Designing a minibinder against a bacterial HicA toxin

The starting design is a 72-residue helical minibinder that lays its first and third helices against the target, a bacterial HicA family toxin from a type II toxin-antitoxin system.

Target sequence: MPLKPLPYREVKRRLEAAGFGEVSQKGSHVKFAKSTDEGTRTAIVPRHREITIGTLGSILRQAGISIEEFEVL

Starting design: GEYSDEEFDRIVEEAMRLFSAGDVEGLLRFLKDAVRRGSPEDAEMLVQIFYYYLEEPGSPEAAEELRRVVRQ

The predicted pose of the binder on its target:
């Protein structure tokens, strides 16, 4: 199933459901982090009304979350 | 030194413009300069944002070169 654009608050909610938490911010960009057995993972999310599909794809790769996993969060 | 919030956002916008134009070499050159001028925290965020954009179009060498600049 293809990704669709999402608002920041929904991306934040799903990352939090996956165990990420907000750790810092620079400008409109928020860093999320999750401790794993393999180390700390981070993902940078723009605080935009609409996060584009391309940006969301990068966020998921940063976070190590598959599209399938993301869609059920 | 440390970028202001406004400077940081402008840097990301310009890098995204270069990426959207398909100018991988220009994007890498721009990002390397921005990473070197910023604080360690600014640099880490810029690399994190753009690493996967560089890697995905099939230029993993460019992505690794960008990451290497932060370690210097």
């Amino acid at each position: 199933m293809p990704l669709k654009p999402l608002p920041y608050r929904e991306v934040k909610r799903r990352l939090e459901a996956a165990g990420f938490g907000e750790v810092s911010q620079k400008g409109s960009h928020v860093k999320f982090a999750k401790s794993t057995d393999e180390g700390t993972r981070t993902a940078i999310v723009p605080r935009h009304r609409e996060i584009t599909i391309g940006t969301l794809g990068s966020i998921l790769r940063q976070a190590g979350i598959s599209i399938e996993e993301f869609e059920v969060l | 030194g440390e970028y202001s919030d406004e400077e940081f956002d402008r840097i990301v916008e310009e890098a995204m413009r270069l990426f959207s134009a398909g100018d991988v070499e220009g994007l890498l050159r721009f990002l390397k300069d921005a990473v070197r001028r910023g604080s360690p925290e600014d640099a880490e965020m810029l690399v994190q944002i753009f690493y996967y954009y560089l890697e995905e179009p099939g230029s993993p060498e460019a992505a690794e070169e960008l990451r290497r600049v932060v370690r210097q």

The binder's first helix and the loop before it meet the target's stretch from Lys26 to His29. Its third helix crosses the target's strands at Lys26, His29 and Ile44, then reaches the target helix carrying Ser58, Arg61 and Gln62. All structures and effects on binding here are a prediction model's guesses, presumably reasonable but never measured. Each design is made from the baseline, the best design so far, and compared with it.

The first design makes the changes E2D and F8Y. The binder's Glu2 forms a salt bridge with target Lys26, and its Phe8 rests against target Lys26 and His29. The design ranks worse and is set aside. Both new residues keep those contacts, but binder Asp9 loses its hydrogen bond to target His29, so the added hydroxyl may disturb the fit around that histidine.

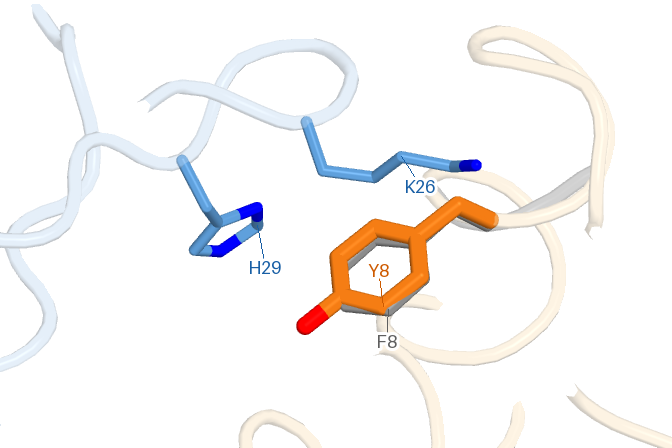
F8Y beside target Lys26 and His29, with the old side chain gray, the new one orange and target residues blue. Here and below, any dashes link polar atoms that lie close in one sampled model; some don't hold up in repeat predictions, and the text doesn't count them.

Next come D42Y, E44V, Q48Y and Y52F, all in the third helix. Binder Asp42 and Glu44 pair with target Lys26 and Lys31, respectively. Binder Gln48 hydrogen-bonds to target Thr42 and Gln62, and Tyr52 lies against target Arg61 and Gln62. This design is far less likely to bind, by the model, which cannot place it reliably. Losing charge pairs and hydrogen bonds together is a plausible cause.

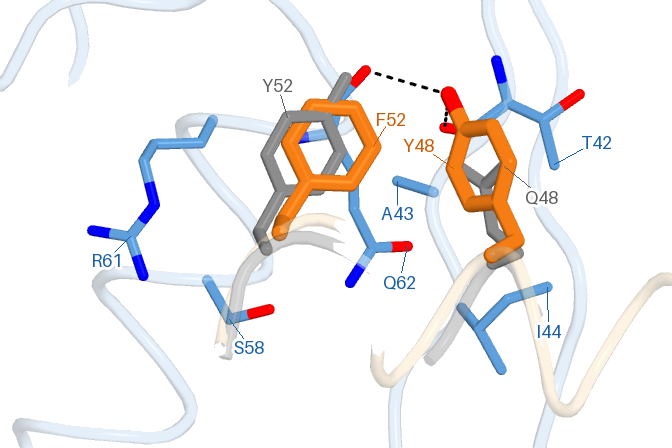
Q48Y and Y52F with target Thr42, Ile44, Arg61 and Gln62.

E2D and D42K alter the binder acids that pair with target Lys26. The combination is predicted to be very harmful. Asp2 makes no lasting contact, Lys42 merely leans on the target lysine, and binder Tyr3 loses its backbone hydrogen bond there. Although binder Glu41 picks up a salt bridge to that lysine, a positive charge beside it is probably unfavorable.

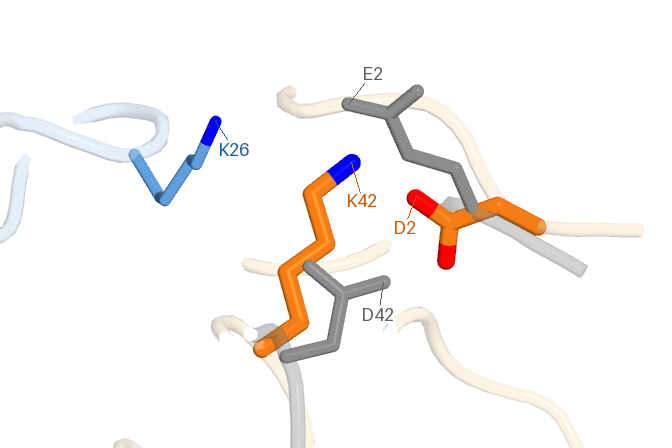
D42K and E2D around target Lys26.

Another design combines Y3A, S4R, Q48M and Y52F. In the binder's opening loop, Tyr3 makes a backbone hydrogen bond to target Lys26 and Ser4 grazes it, while Gln48 and Tyr52 both meet target Gln62. The design ranks far worse. Ala3 loses contact, as does binder Glu2. Phe52 retains the ring's packing, but Met48 sits on target Thr42 and Ile44 without hydrogen-bonding to the threonine. Either the loosened loop or the missing amide could be responsible.

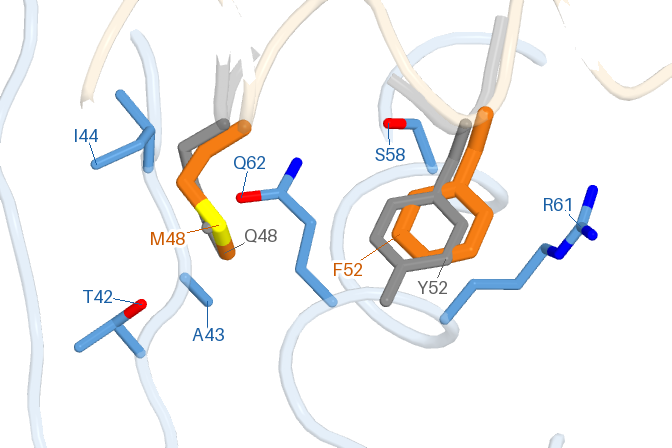
Q48M and Y52F with target Thr42, Ile44, Arg61 and Gln62.

D9T, V12Q, Q48L and I49D involve both contacting helices. Binder Asp9 hydrogen-bonds to target Ser28 and His29, Val12 and Ile49 flank that histidine, and Gln48 and Ile49 touch target Ile44. The result underperforms badly in silico, with no dependable binding position. A charge in the nonpolar patch at position 49 is probably costly, though the other changes may matter as much.

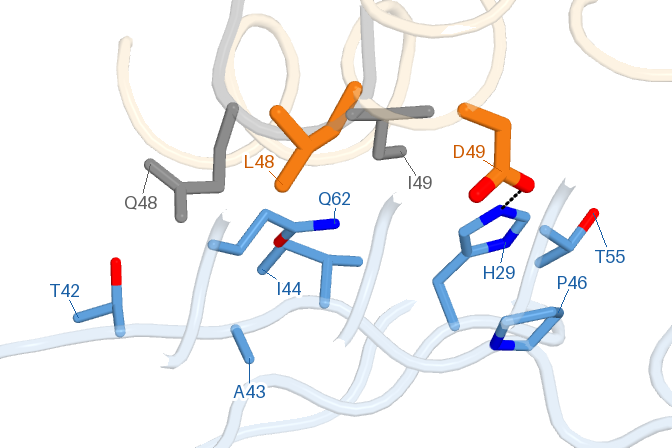
Q48L and I49D near target His29, Thr42, Ile44 and Gln62.

The next changes are F8L, D42V and E56N. Binder Phe8 and Asp42 hold target Lys26 by packing and by charge, and Glu56 pairs with target Arg61. By the model, binding becomes far less likely, and no trustworthy arrangement emerges. Removing acids at both ends of the interface presumably suits this basic surface poorly.

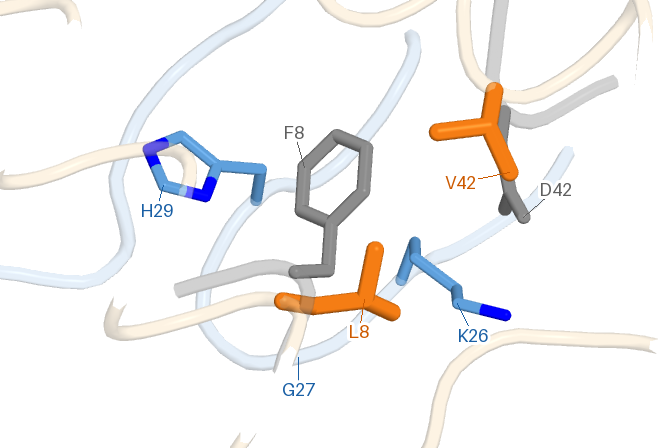
F8L and D42V near target Lys26, Gly27 and His29, with the variant laid onto the earlier design's pose.

D5N, D9G and I49L follow. Binder Asp5 and Asp9 hydrogen-bond to the target's loop at Gly27 and Ser28, and Ile49 covers target His29 and Ile44. This design ranks far worse. It docks differently, with Asn5 at target Ser58, Arg61 and Gln62, and Leu49 against target Ile67. The aspartates may be what aligns the first helix on the loop.

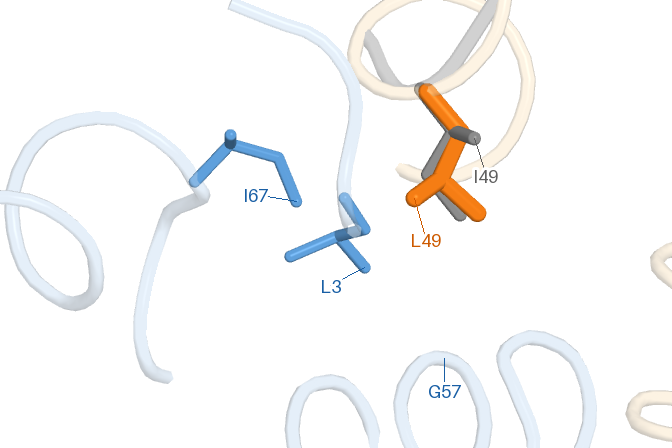
I49L with target Leu3, Gly57 and Ile67, with the old binder laid onto the new pose.

Y3Q, F8W, E44W and Y53Q are tried together. Binder Tyr3 and Phe8 meet target Lys26, Glu44 pairs with target Lys31, and Tyr53 hydrogen-bonds to target Thr55 while resting on Ser58. The set is predicted to be strongly harmful. Trp8 bonds to the backbone of target Lys26 but leaves His29, which also loses contacts with binder Asp9 and Met45. Trp44 finds no steady partner. The larger ring at position 8 may pry the binder off the histidine.

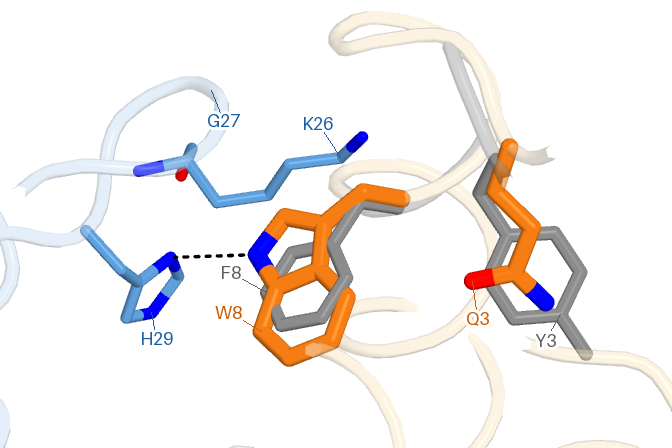
F8W and Y3Q beside target Lys26, Gly27 and His29.

Still from the starting design come Y53P, S59A and V70L. Of these binder residues, only Tyr53 reaches the target, at Thr55 and Ser58. The design outperforms the start in silico and becomes the baseline. Pro53 only brushes target Ser58, but binder Tyr52 now settles against it, and Gln48 against target Thr42. Removing the bulky ring may let the third helix seat better, though the other changes could contribute.

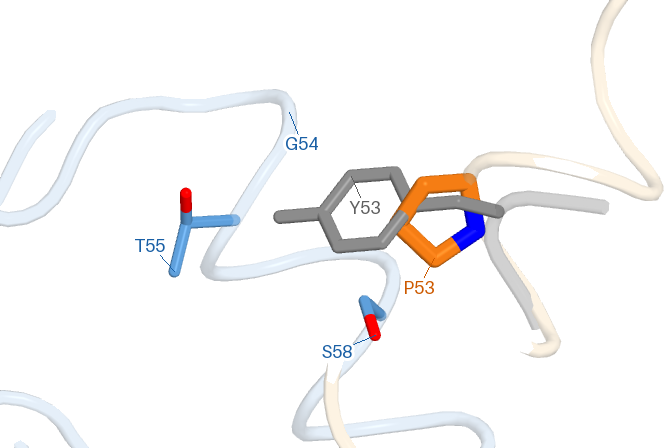
Y53P with target Gly54, Thr55 and Ser58.

The following design adds Y3W, F8N and E56Q. Binder Tyr3 bonds to target Lys26, Phe8 lies on target Lys26 and His29, and Glu56 pairs with target Arg61. It ranks far worse than the baseline. Trp3 keeps the backbone bond, but Asn8 and binder Met45 both miss target His29, and neutral Gln56 lets go of the arginine. Poorer cover of the histidine and the lost salt bridge are both likely costs.

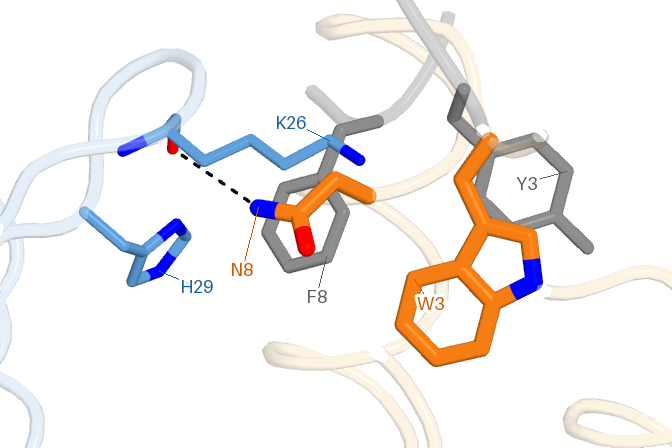
F8N and Y3W beside target Lys26 and His29.

V12S, D42E and Q48H change binder residues that touch, in turn, target His29, Lys26 and the patch of Thr42, Ile44 and Gln62. The model finds this design far less likely to bind. Glu42 keeps the salt bridge and His48 reproduces the glutamine's contacts, while Ser12 hardly reaches target His29 and binder Tyr52 leaves target Ser58. Lost nonpolar packing may matter, but the contacts only partly explain so large a drop.

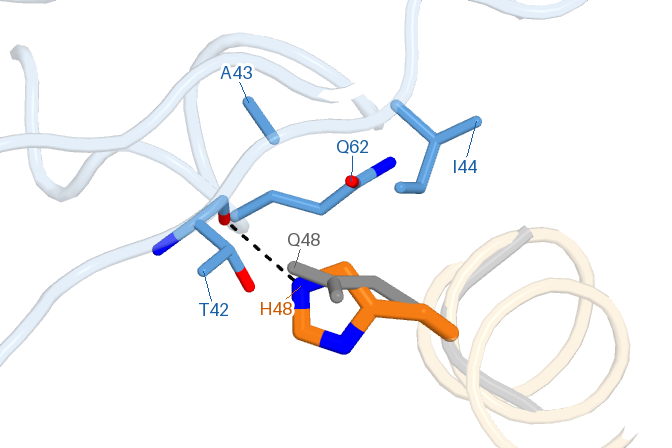
Q48H with target Thr42, Ala43, Ile44 and Gln62.

Y3H, E41D and D42T come next. Binder Tyr3 and Asp42 engage target Lys26, while Glu41 has no stable partner. The design underperforms in silico. His3 keeps the backbone bond, but Thr42 only skims the lysine, and the links from binder Asp9 to target His29 and binder Glu55 to target Arg61 disappear. New salt bridges, from Asp41 to target Lys31 and binder Asp5 to target Lys26, apparently do not compensate.

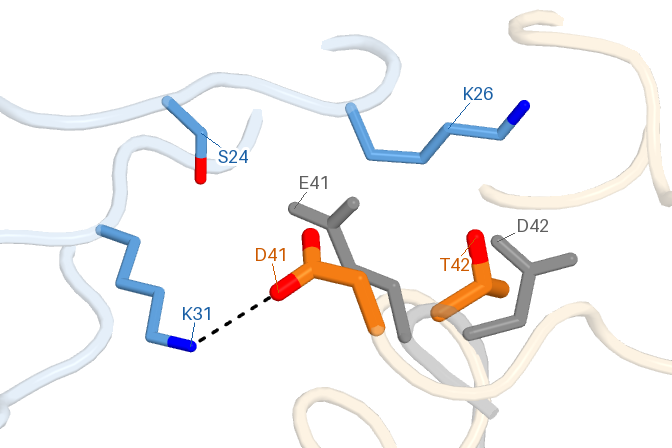
E41D and D42T with target Ser24, Lys26 and Lys31.

P57A and R71S fall in the binder's third and fourth helices, where neither old residue holds onto the target. The pair is predicted to be helpful and joins the baseline. The new residues make no lasting contact either, so the interface offers no explanation. Alanine may simply suit the helix better than proline at position 57.

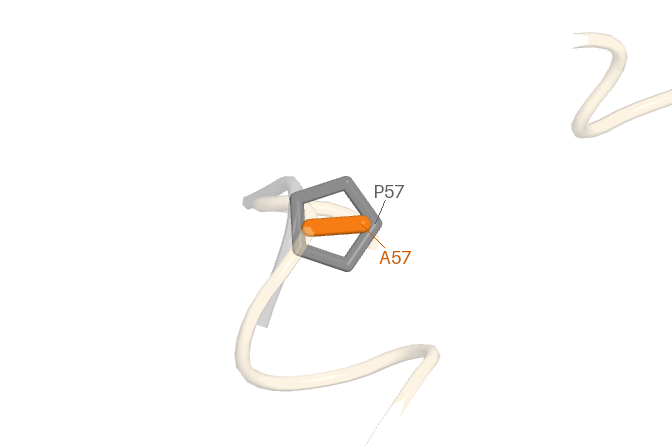
P57A, with no target residue close enough to be drawn.

S20K, L27A and E55V are spread over the binder's first three helices. Only Glu55 engages the target, through a salt bridge to Arg61. The design ranks about the same, and the changes are not kept. Val55 gives up the bridge while binder Glu56 nestles against the arginine, suggesting that the neighboring acid is enough.

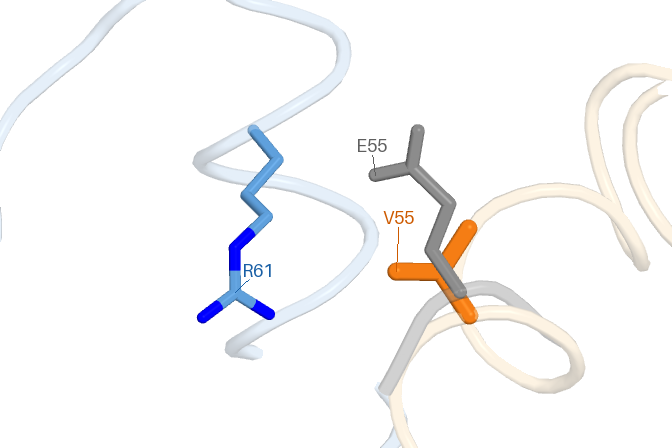
E55V beside target Arg61.

Another set is R10Q, F19L, E56D and Q72E. Binder Glu56 pairs with target Arg61, whereas Arg10, Phe19 and Gln72 have no steady hold on the target. This design is more likely to bind, by the model, and becomes the baseline. The shorter Asp56 keeps the salt bridge, although binder Glu55 loses its own and Pro53 eases off target Ser58. The contacts do not explain the gain, but a more negative binder may suit the basic target surface.

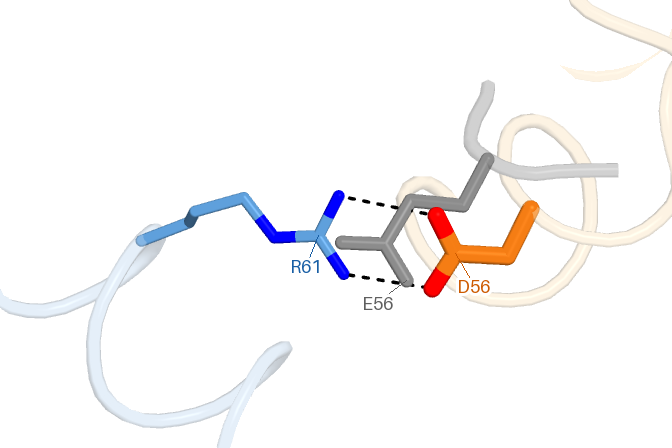
E56D beside target Arg61.

E41M and E44M replace third-helix acids. In this baseline, binder Glu41 hydrogen-bonds to target Ser24 and Glu44 only grazes target Lys31. The pair is predicted to be harmless but brings no gain, so the baseline stands. Met41 brushes the serine and Met44 has no regular contact, which suggests these acids contribute little here.

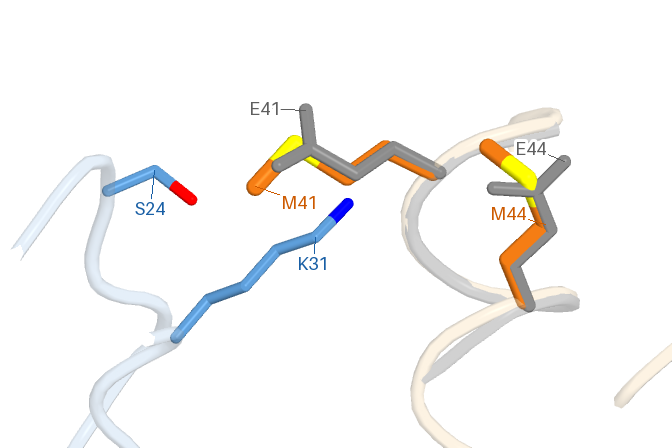
E41M and E44M with target Ser24 and Lys31.

D5Q and D56G act at opposite ends of the interface. Binder Asp5 hydrogen-bonds to the backbone of target Gly27, and Asp56 pairs with target Arg61. The design ranks worse and is dropped. Gln5 still touches the target glycine but lacks the hydrogen bond, and Gly56 has no side chain to offer the arginine. Either loss could account for the result.

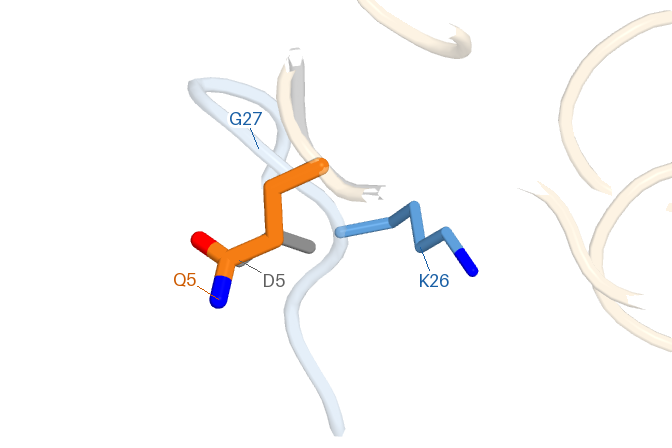
D5Q beside target Lys26 and Gly27.

The best design overall carries R10Q, F19L, Y53P, E56D, P57A, S59A, V70L, R71S and Q72E. It ranks far better than the start, and its interface is predicted with confidence.

Final design: GEYSDEEFDQIVEEAMRLLSAGDVEGLLRFLKDAVRRGSPEDAEMLVQIFYYPLEDAGAPEAAEELRRVLSE

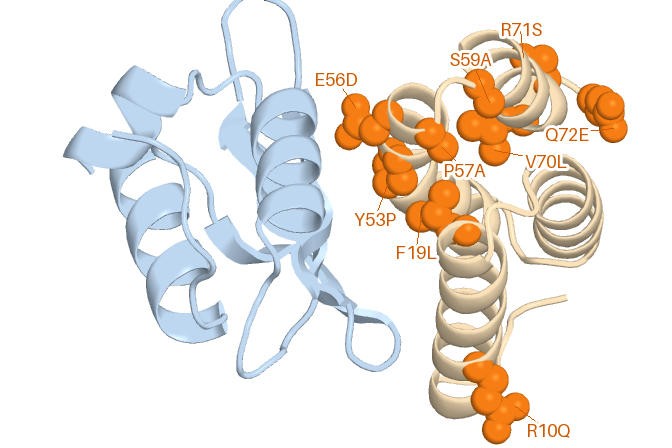
The whole final complex, with the target pale blue, the binder pale orange and side chains that differ from the start as orange spheres.

The predictions favor a binder with a nonpolar center and acids around it. In the center, binder Phe8, Val12, Met45 and Ile49 enclose target His29, with the last two also covering target Ile44. Binder Glu2 and Asp42 pair with target Lys26, backed by a backbone hydrogen bond from position 3, and aspartates at binder positions 5 and 9 bond to the target's Gly27 to His29 stretch. Further along, the model favors a glutamine at 48 to bond with target Thr42 and Gln62, an aromatic ring at 52 against the target helix, and an acid at 56 for target Arg61.

The predictions argue against resizing Phe8 or making it polar, putting polar residues at binder positions 12 or 49, and removing the acids at 5, 9, 42 or 56. They tolerate losing the acids at 41, 44 and 55, and the ring at 53. Because the changes came in groups, these preferences are inferences about each position. Every predicted gain leaves the central residues intact and alters only the rim of the interface or positions away from it.